# Reviewing an antibody Fv against the AbiEi antitoxin

A lysine on one of the target's strands is the landmark of this site: in the starting design, side chains from both antibody chains surround it. The target is an AbiEi antitoxin from Burkholderiales, a transcriptional regulator of a type IV toxin-antitoxin system. All structures and binding outcomes here are computed, not measured.

Target sequence: MRKGQGMKKNSSQIVLDAVNEQHAAQKIATRETLEVATGLKRSVLDDRLAVLVDRGEIWRVKAGVFMPAPTFAPPRAVSVTMLPGGATKVEIGDHCLELTPAEARMLAKTIRGHAQEFDRIEAE

Starting Fv: VH: EVQLVESGGGVVQPGGSLRLSCVASGFTVSNYVMNWVRQAPGKGLEWVAFVIPGANLKYYAESVRGRFTISRDDSKNTVFLQMDSLRPEDTAIYYCAKLSPFYVGTDQHFVLEHWGQGTLVTVSS VL: QSALTQPASVSGSPGQSITISCTGTSSDGERYEELSWYRQHPGEAPKAIIFDVSNRLSGISNRFSGSKFGNTASLTISGLQAEDEADYYCAADTGSGDTLFGGGTKVTVL

Modelled complex:
């Protein structure tokens, strides 16, 4: 049902709302449960699901199974400082970690491989 | 290297309980749909349950619904199957399996790519 | 409710081709979201060999091919070799979230 804003709700928004509502109710959102919840013809539902996945608004996690794309809190400030003696200070918001040189090296190598994936997630 | 190692199988009486564990390495279990699949001796494969990424939402085959519980401990990178009210027909090798996405062009597909060695559960009276 | 029907066994001589069928129930309203094939050698875990009807996983010989006609999928093994002797399962994901396995086909190399 529209929220009474006087604007027409398109079928992509109807599908997105259904995915979000089923997930919030702790139900698995499937092609079948979405078809029932939206009342849309199967071919229309399929087209809208494909668009929403392509836009990064929902994730397809298994064939025929969907969930809302993760939402992340606004980023906190991140700073990294090399201290005298070679330790590394990492600050994220109000949290502070001091890493040994070995820990910093391991962290850098591990996270480097994830950076391209993070850029994809942030771009939608 | 992706590895899945199941444990916790054994012999139990009908009505008993067992808890299976699946320790994963080489990937983060909470990023994928994780599955249990079983195979009775001399029989075929039967899907049992899955848990979806991030959320603790779960789905079960009808044959085990209400008796089995899949769960995940992300701090240990481990998936569990709690099996209660066990019946002789639950006798099987239980496999943990990772559902992996693959792309063909822009189209996303899924397959149970990685499997553990399995752990044997025998329910006998 | 939907079942995937496979022949119990298929046999062939080395170098020949064999085909394993996988037939879904004949419901027009039933569409499988994904179709895949698994091979299981005795005493081993299953190994995925094909996804999306016809796409081989990395490392799987091009002797394995998949196709679909109507509600029947087929796995063809050409140039049959001794190591192809195994159990083969088709699997389908449904729109309700279930994964269905066929009953399995034992392949024997004569």
């Amino acid at each position: 049902m529209r929220k009474g804003q006087g604007m027409k709700k398109n079928s992509s928004q109807i599908v997105l709302d259904a995915v979000n509502e089923q997930h919030a109710a702790q139900k698995i959102a499937t092609r079948e449960t979405l078809e029932v919840a939206t009342g849309l013809k199967r071919s229309v539902l399929d087209d809208r699901l494909a668009v929403l996945v392509d836009r990064g608004e929902i994730w397809r996690v298994k064939a025929g199974v969907f969930m809302p794309a993760p939402t992340f809190a606004p980023p906190r400030a991140v700073s990294v400082t090399m201290l005298p003696g070679g330790a590394t200070k990492v600050e994220i918001g109000d949290h502070c970690l001091e890493l040994t040189p070995a820990e910093a090296r391991m962290l850098a190598k591990t996270i480097r491989g994830h950076a391209q994936e993070f850029d994809r997630i942030e771009a939608e | 290297e992706v590895q899945l190692v199941e444990s916790g199988g054994g012999v139990v009486q009908p009505g008993g309980s067992l808890r299976l564990s699946c320790v994963a390495s080489g990937f983060t279990v909470s990023n994928y749909v994780m599955n249990w699949v079983r195979q009775a001796p001399g029989k075929g494969l039967e899907w049992v349950a899955f848990v979806i990424p991030g959320a603790n939402l779960k789905y079960y085959a009808e044959s085990v619904r209400g008796r089995f519980t899949i769960s995940r401990d992300d701090s240990k990178n481990t998936v569990f199957l709690q099996m209660d009210s066990l019946r002789p027909e639950d006798t099987a090798i239980y496999y943990c399996a990772k559902l992996s996405p693959f792309y063909v062009g822009t189209d996303q597909h899924f397959v149970l790519e990685h499997w553990g060695q399995g752990t044997l559960v025998t329910v006998s009276s | 409710q939907s079942a995937l029907t496979q022949p119990a066994s298929v046999s062939g001589s080395p170098g020949q081709s064999i085909t394993i069928s996988c037939t879904g129930t004949s419901s027009d309203g039933e569409r499988y979201e994904e179709l895949s094939w698994y091979r299981q050698h005795p005493g081993e875990a299953p190994k995925a060999i094909i996804f999306d009807v016809s796409n081989r996983l990395s490392g799987i010989s091009n002797r394995f091919s998949g196709s679909k006609f109507g509600n029947t999928a087929s796995l063809t093994i050409s140039g049959l070799q001794a190591e192809d002797e195994a159990d083969y399962y088709c699997a389908a994901d449904t729109g309700s979230g279930d994964t269905l396995f066929g009953g399995g086909t034992k392949v024997t190399v004569l």

Numbering runs sequentially along each chain. The lysine, target Lys62, lies against VH Phe50, Leu99 and Phe110, forms a salt bridge with VL Asp93, and hydrogen-bonds to VL Gly97 and Thr99. The starting design is the first lead.

## VH A55S + L99I

The predicted effect of this pair is neutral. In CDR-H2, Ser55 only grazes target His23, as alanine does. In CDR-H3, Ile99 takes over leucine's packing on target Lys62, so a different branching pattern seems acceptable. Neither mutation is kept.

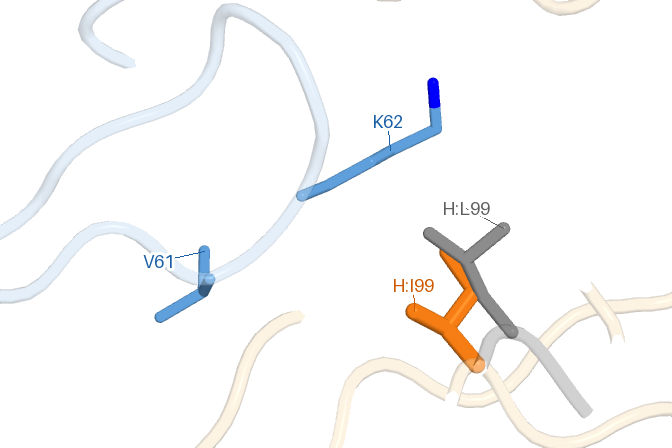
VH L99I beside target Val61 and Lys62, with the old side chain in gray, the new one in orange and target residues in blue. Throughout, dashed lines are the polar contacts of just the one model drawn; the text goes by what most predictions agree on, which may be fewer bonds.

## VH Q108S

Q108S, in CDR-H3, makes no appreciable predicted difference. Serine retains the backbone hydrogen bond to target Arg60 and adds one from its side chain, to no evident benefit. The current lead keeps Gln108.

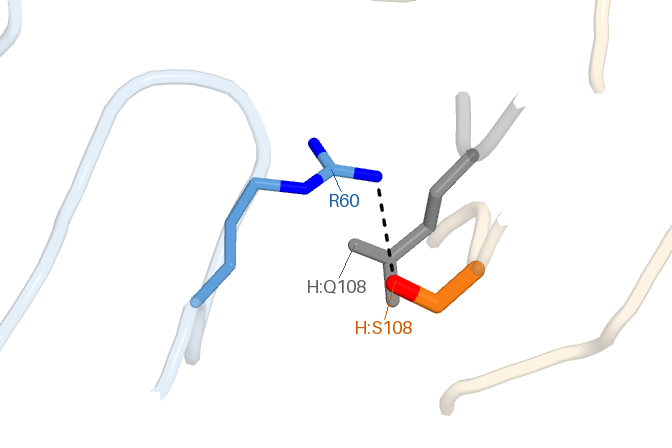
VH Q108S beside target Arg60.

## VH L57Q + Y59R

For these two CDR-H2 mutations the predicted effect is positive, and the variant becomes the current lead. Leu57 simply packs on target His23, Gln26 and Ile28. Glutamine hydrogen-bonds to both the side chain and backbone of His23 while packing on Gln26, Lys27 and Ile28, a plausible fit for this largely polar edge. Arg59, like the tyrosine it replaces, hardly reaches target Ile28.

Elsewhere, VH Phe50 gains contact with target Ile28 and VL Glu34 pairs with target Arg60, while VH Phe110 and VL Glu33 shed some packing. Gln57 is the more visible contributor, but neither mutation is tested alone.

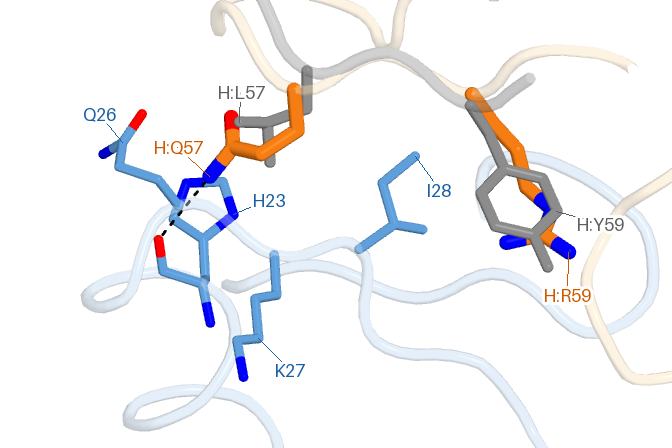
VH L57Q + Y59R with target His23, Gln26, Lys27 and Ile28.

## VH N31S

In CDR-H1, N31S has a neutral predicted effect. Asparagine just brushes target Trp59 and serine makes no lasting contact, so there is probably little to lose here. Asn31 stays.

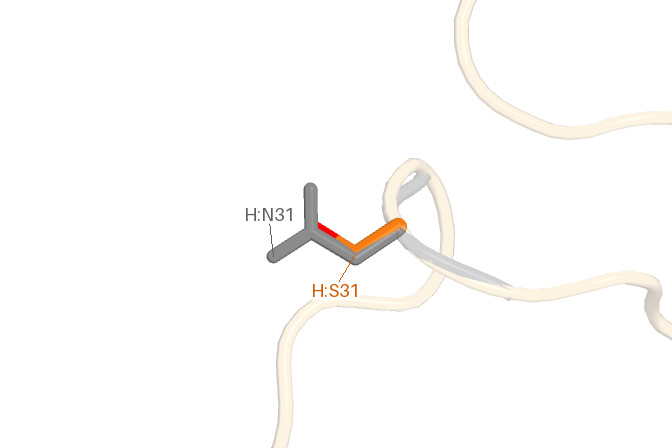
VH N31S, with the old binder laid onto the new pose and no target residue near enough to draw.

## VH F50V + VL E33L

The predicted effect is strongly negative, and both mutations are dropped. Phe50 in CDR-H2 rests on target Ile28 and Lys62, and the shorter valine holds neither. Leu33 in CDR-L1 packs on target Arg31 and Ala63 but cannot form glutamate's salt bridge with that arginine. The side-chain hydrogen bond from VH Gln57 to target His23 also goes. Lost packing, lost charge pairing or both could be responsible.

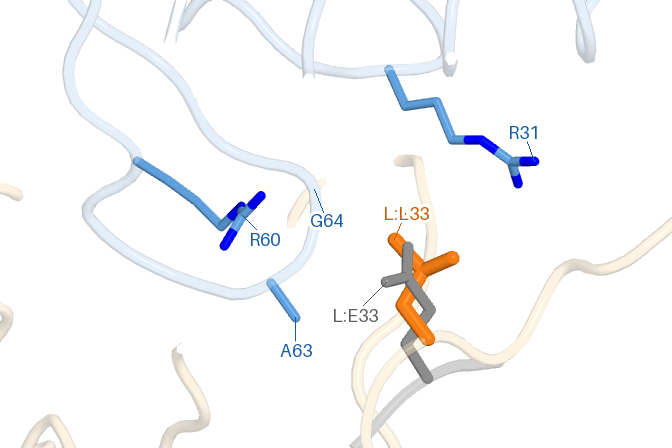
VL E33L with target Arg31, Arg60, Ala63 and Gly64.

## VH I52F + P101Q

This combination has a large negative predicted effect and is set aside. Ile52 in CDR-H2 packs on target Ile28 and Met67, and phenylalanine extends that to Val61 and Val65. Position 101 in CDR-H3 has no stable target contact as either residue. These contacts do not explain the result. The ring may crowd the hydrophobic patch, or losing proline may loosen the loop.

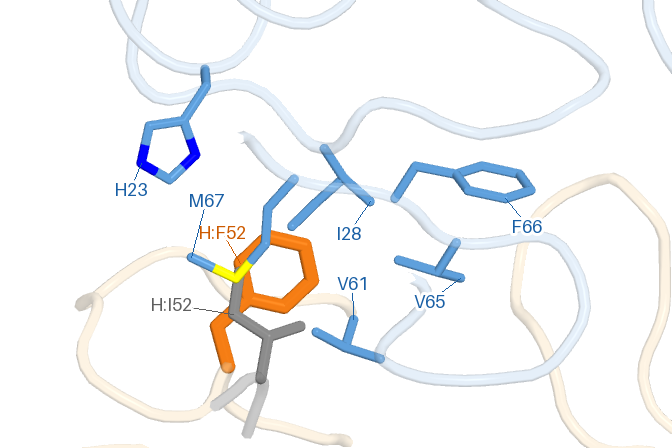
VH I52F among target His23, Ile28, Val61, Val65, Phe66 and Met67.

## VH Q108T

With Q108T the predicted effect is negligible, so the current lead stands. Threonine preserves the backbone hydrogen bond to target Arg60. The salt bridge between VL Glu34 and that arginine disappears, which suggests it is dispensable.

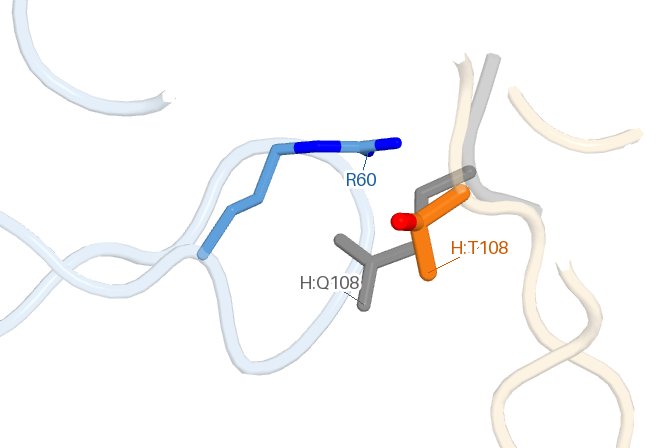
VH Q108T beside target Arg60.

## VH L99R

A strongly negative predicted effect follows from L99R, which is discarded. Arginine still packs on target Lys62, but it puts a positive charge beside the lysine's own, and the hydrogen bond from VL Thr99 to Lys62 is lost. Repulsion and disruption of the lysine's polar partners are the likely causes, consistent with uncharged leucine and isoleucine both being tolerated.

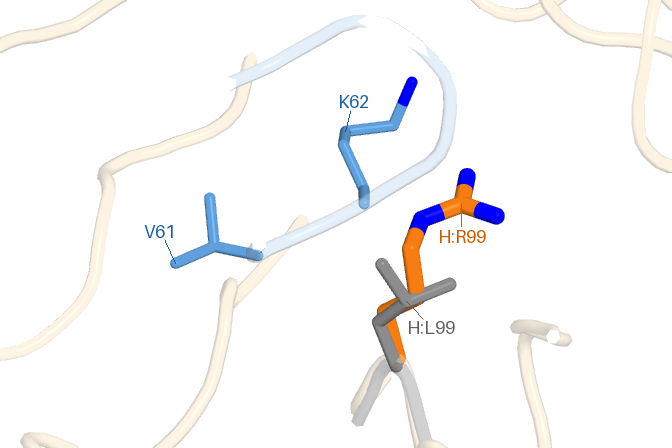
VH L99R beside target Val61 and Lys62.

## VH F110M + VL T94S

Here the predicted effect is negative, and the current lead is unchanged. Phe110 in CDR-H3 lies along target Arg60, Val61 and Lys62, whereas flexible methionine only skims the last two. In CDR-L3, position 94 is marginal to target Ala63 as either threonine or serine. Lost strand packing is the likelier cause, though the pair is not separated.

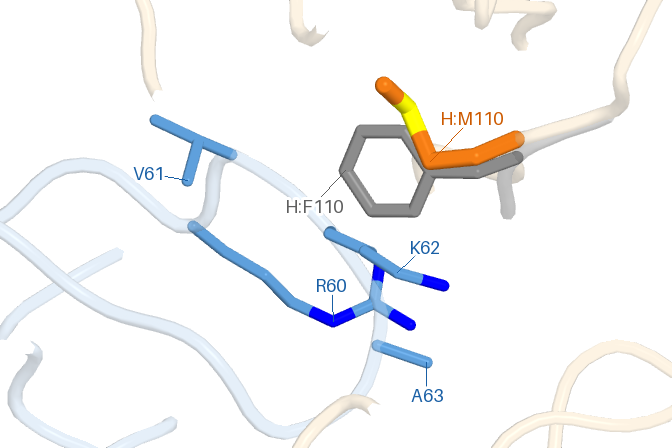
VH F110M with target Arg60, Val61, Lys62 and Ala63.

## VH Q108W

Q108W is negative in its predicted effect and is not adopted. The backbone hydrogen bond to target Arg60 survives and VH Asp107 gains a salt bridge to the same residue, while VH Pro53 loses its packing on target Trp59. The contacts give no clear explanation. Since glutamine, serine and threonine are interchangeable here, tryptophan's bulk may be the problem.

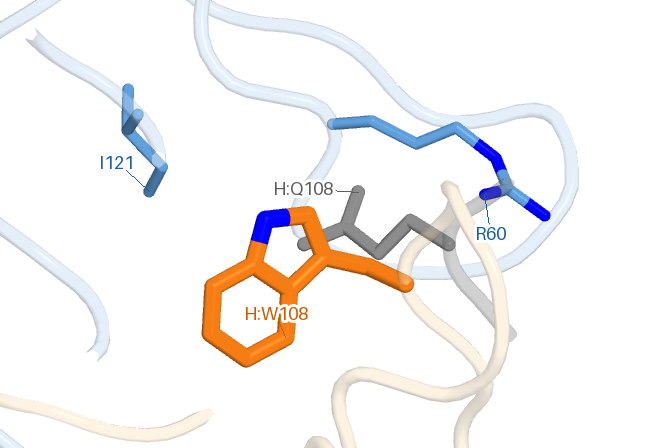
VH Q108W with target Arg60 and Ile121.

## VL G95R

The predicted effect of G95R in CDR-L3 is positive, making this variant the current lead. Glycine offers only backbone hydrogen bonds, to target Thr30 and Glu32. Arginine gives up the Thr30 bond, bonds backbone to backbone with target Arg31 and Glu32, and forms salt bridges with target Glu35 and Asp46.

It also packs against target Arg31 and Arg42. That brings like charges together, but the acidic partners apparently more than compensate. Nearby, VL Ser96 gains a hydrogen bond to target Glu32, and VL Glu33 gains one to the backbone of target Gly64.

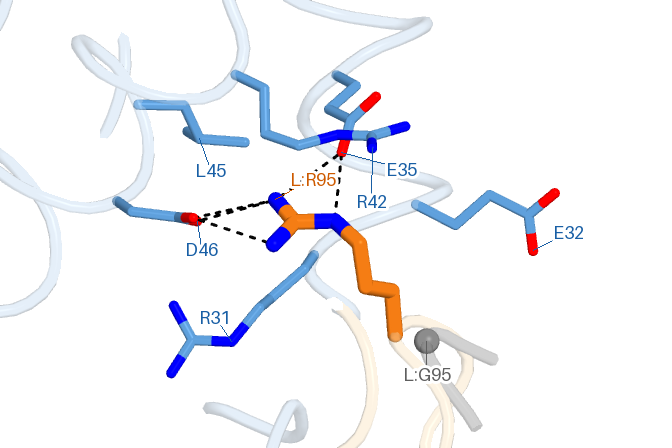
VL G95R among target Arg31, Glu32, Glu35, Arg42, Leu45 and Asp46.

## VH F50H + I52L

Together these CDR-H2 mutations have a strongly negative predicted effect, and neither is retained. His50 packs on and hydrogen-bonds to target Lys62 but loses phenylalanine's contact with Ile28. Leu52 keeps target Ile28 and Met67 and adds Val65. VH Val33 loses its packing on Lys62, and VL Glu33 its bond to target Gly64. A smaller, more polar ring may suit this spot poorly, or position 52 may need isoleucine's shape.

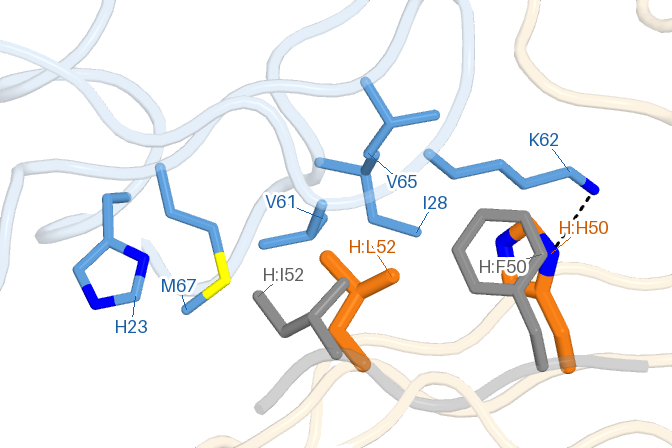
VH F50H + I52L with target His23, Ile28, Val61, Lys62, Val65 and Met67.

## VH F110L

F110L comes out neutral in predicted effect. Leucine covers target Arg60, Val61 and Lys62 as phenylalanine does, so maintaining this packing appears to matter more than having a ring. The current lead keeps Phe110.

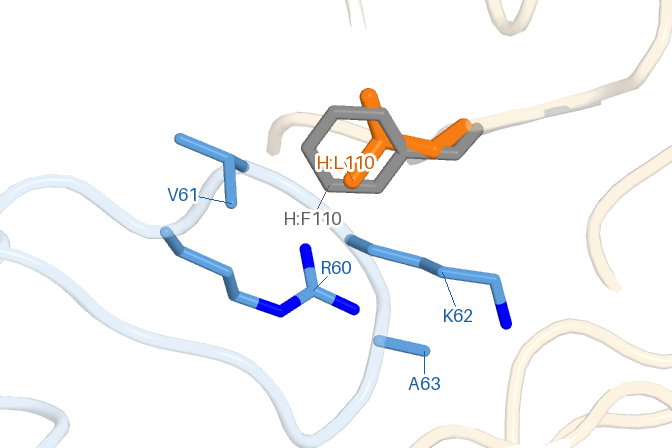
VH F110L, with the old binder laid onto the new pose, beside target Arg60, Val61, Lys62 and Ala63.

## VH F50Y

The predicted effect of F50Y is also neutral, and it is not carried forward. Tyrosine stays on target Lys62 but leaves Ile28, and VH Ile52 loses target Met67. Losing the Ile28 contact is therefore unlikely, by itself, to explain the valine and histidine variants.

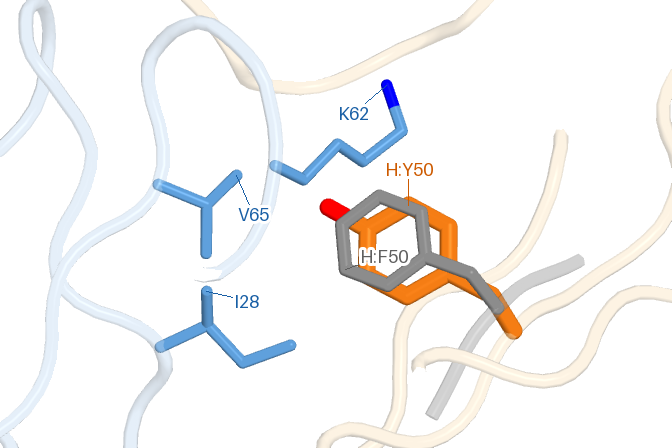
VH F50Y with target Ile28, Lys62 and Val65.

## VH F50W

For F50W, no real predicted effect emerges. Tryptophan packs on target Ile28 and Lys62 and also reaches Val65. Possibly offsetting this, VH Ile52 loses target Ile28, VH Pro53 loses target Met67, and VL Gly97 loses its backbone bond to Lys62. Phe50 remains.

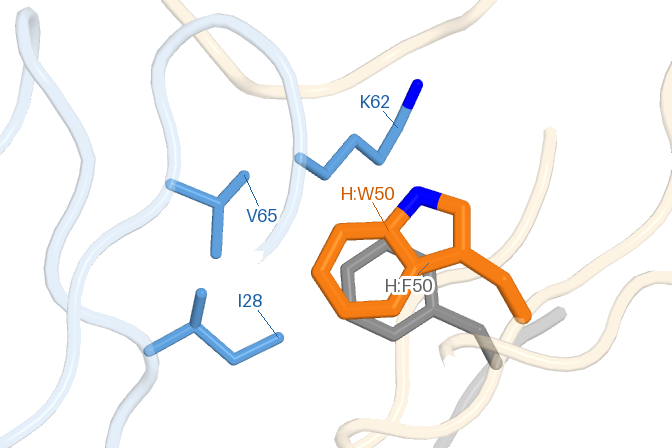
VH F50W with target Ile28, Lys62 and Val65.

## What this target wants from a binder

The best design overall carries VH L57Q + Y59R and VL G95R. It is predicted to bind better than the start, with a confidently modelled interface.

Final Fv: VH: EVQLVESGGGVVQPGGSLRLSCVASGFTVSNYVMNWVRQAPGKGLEWVAFVIPGANQKRYAESVRGRFTISRDDSKNTVFLQMDSLRPEDTAIYYCAKLSPFYVGTDQHFVLEHWGQGTLVTVSS VL: QSALTQPASVSGSPGQSITISCTGTSSDGERYEELSWYRQHPGEAPKAIIFDVSNRLSGISNRFSGSKFGNTASLTISGLQAEDEADYYCAADTRSGDTLFGGGTKVTVL

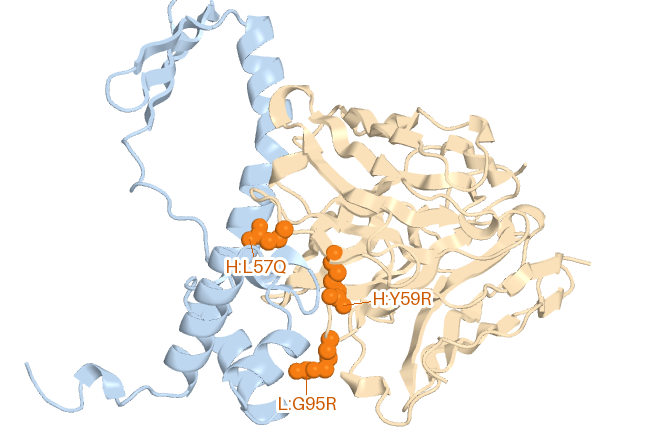
The whole final complex, with the target in pale blue, the binder in pale orange and side chains that differ from the start as orange spheres.

Around target Lys62, the predictions favor uncharged packing: phenylalanine, tyrosine or tryptophan at VH 50, leucine or isoleucine at VH 99, and phenylalanine or leucine at VH 110. VL Asp93, Gly97 and Thr99 supply the lysine's polar partners, though none is varied.

Away from the lysine, they favor arginine at VL 95 to reach target Glu35 and Asp46, and VH Gln57, paired with Arg59, at the edge around target His23. VH 108 binds through its backbone and accepts a small or medium polar side chain.

The predictions argue most directly against arginine at VH 99 and tryptophan at VH 108. Valine or histidine at VH 50, methionine at VH 110, and replacements for VH Ile52, VH Pro101 or VL Glu33 also warrant caution, although each fares poorly only as part of a pair.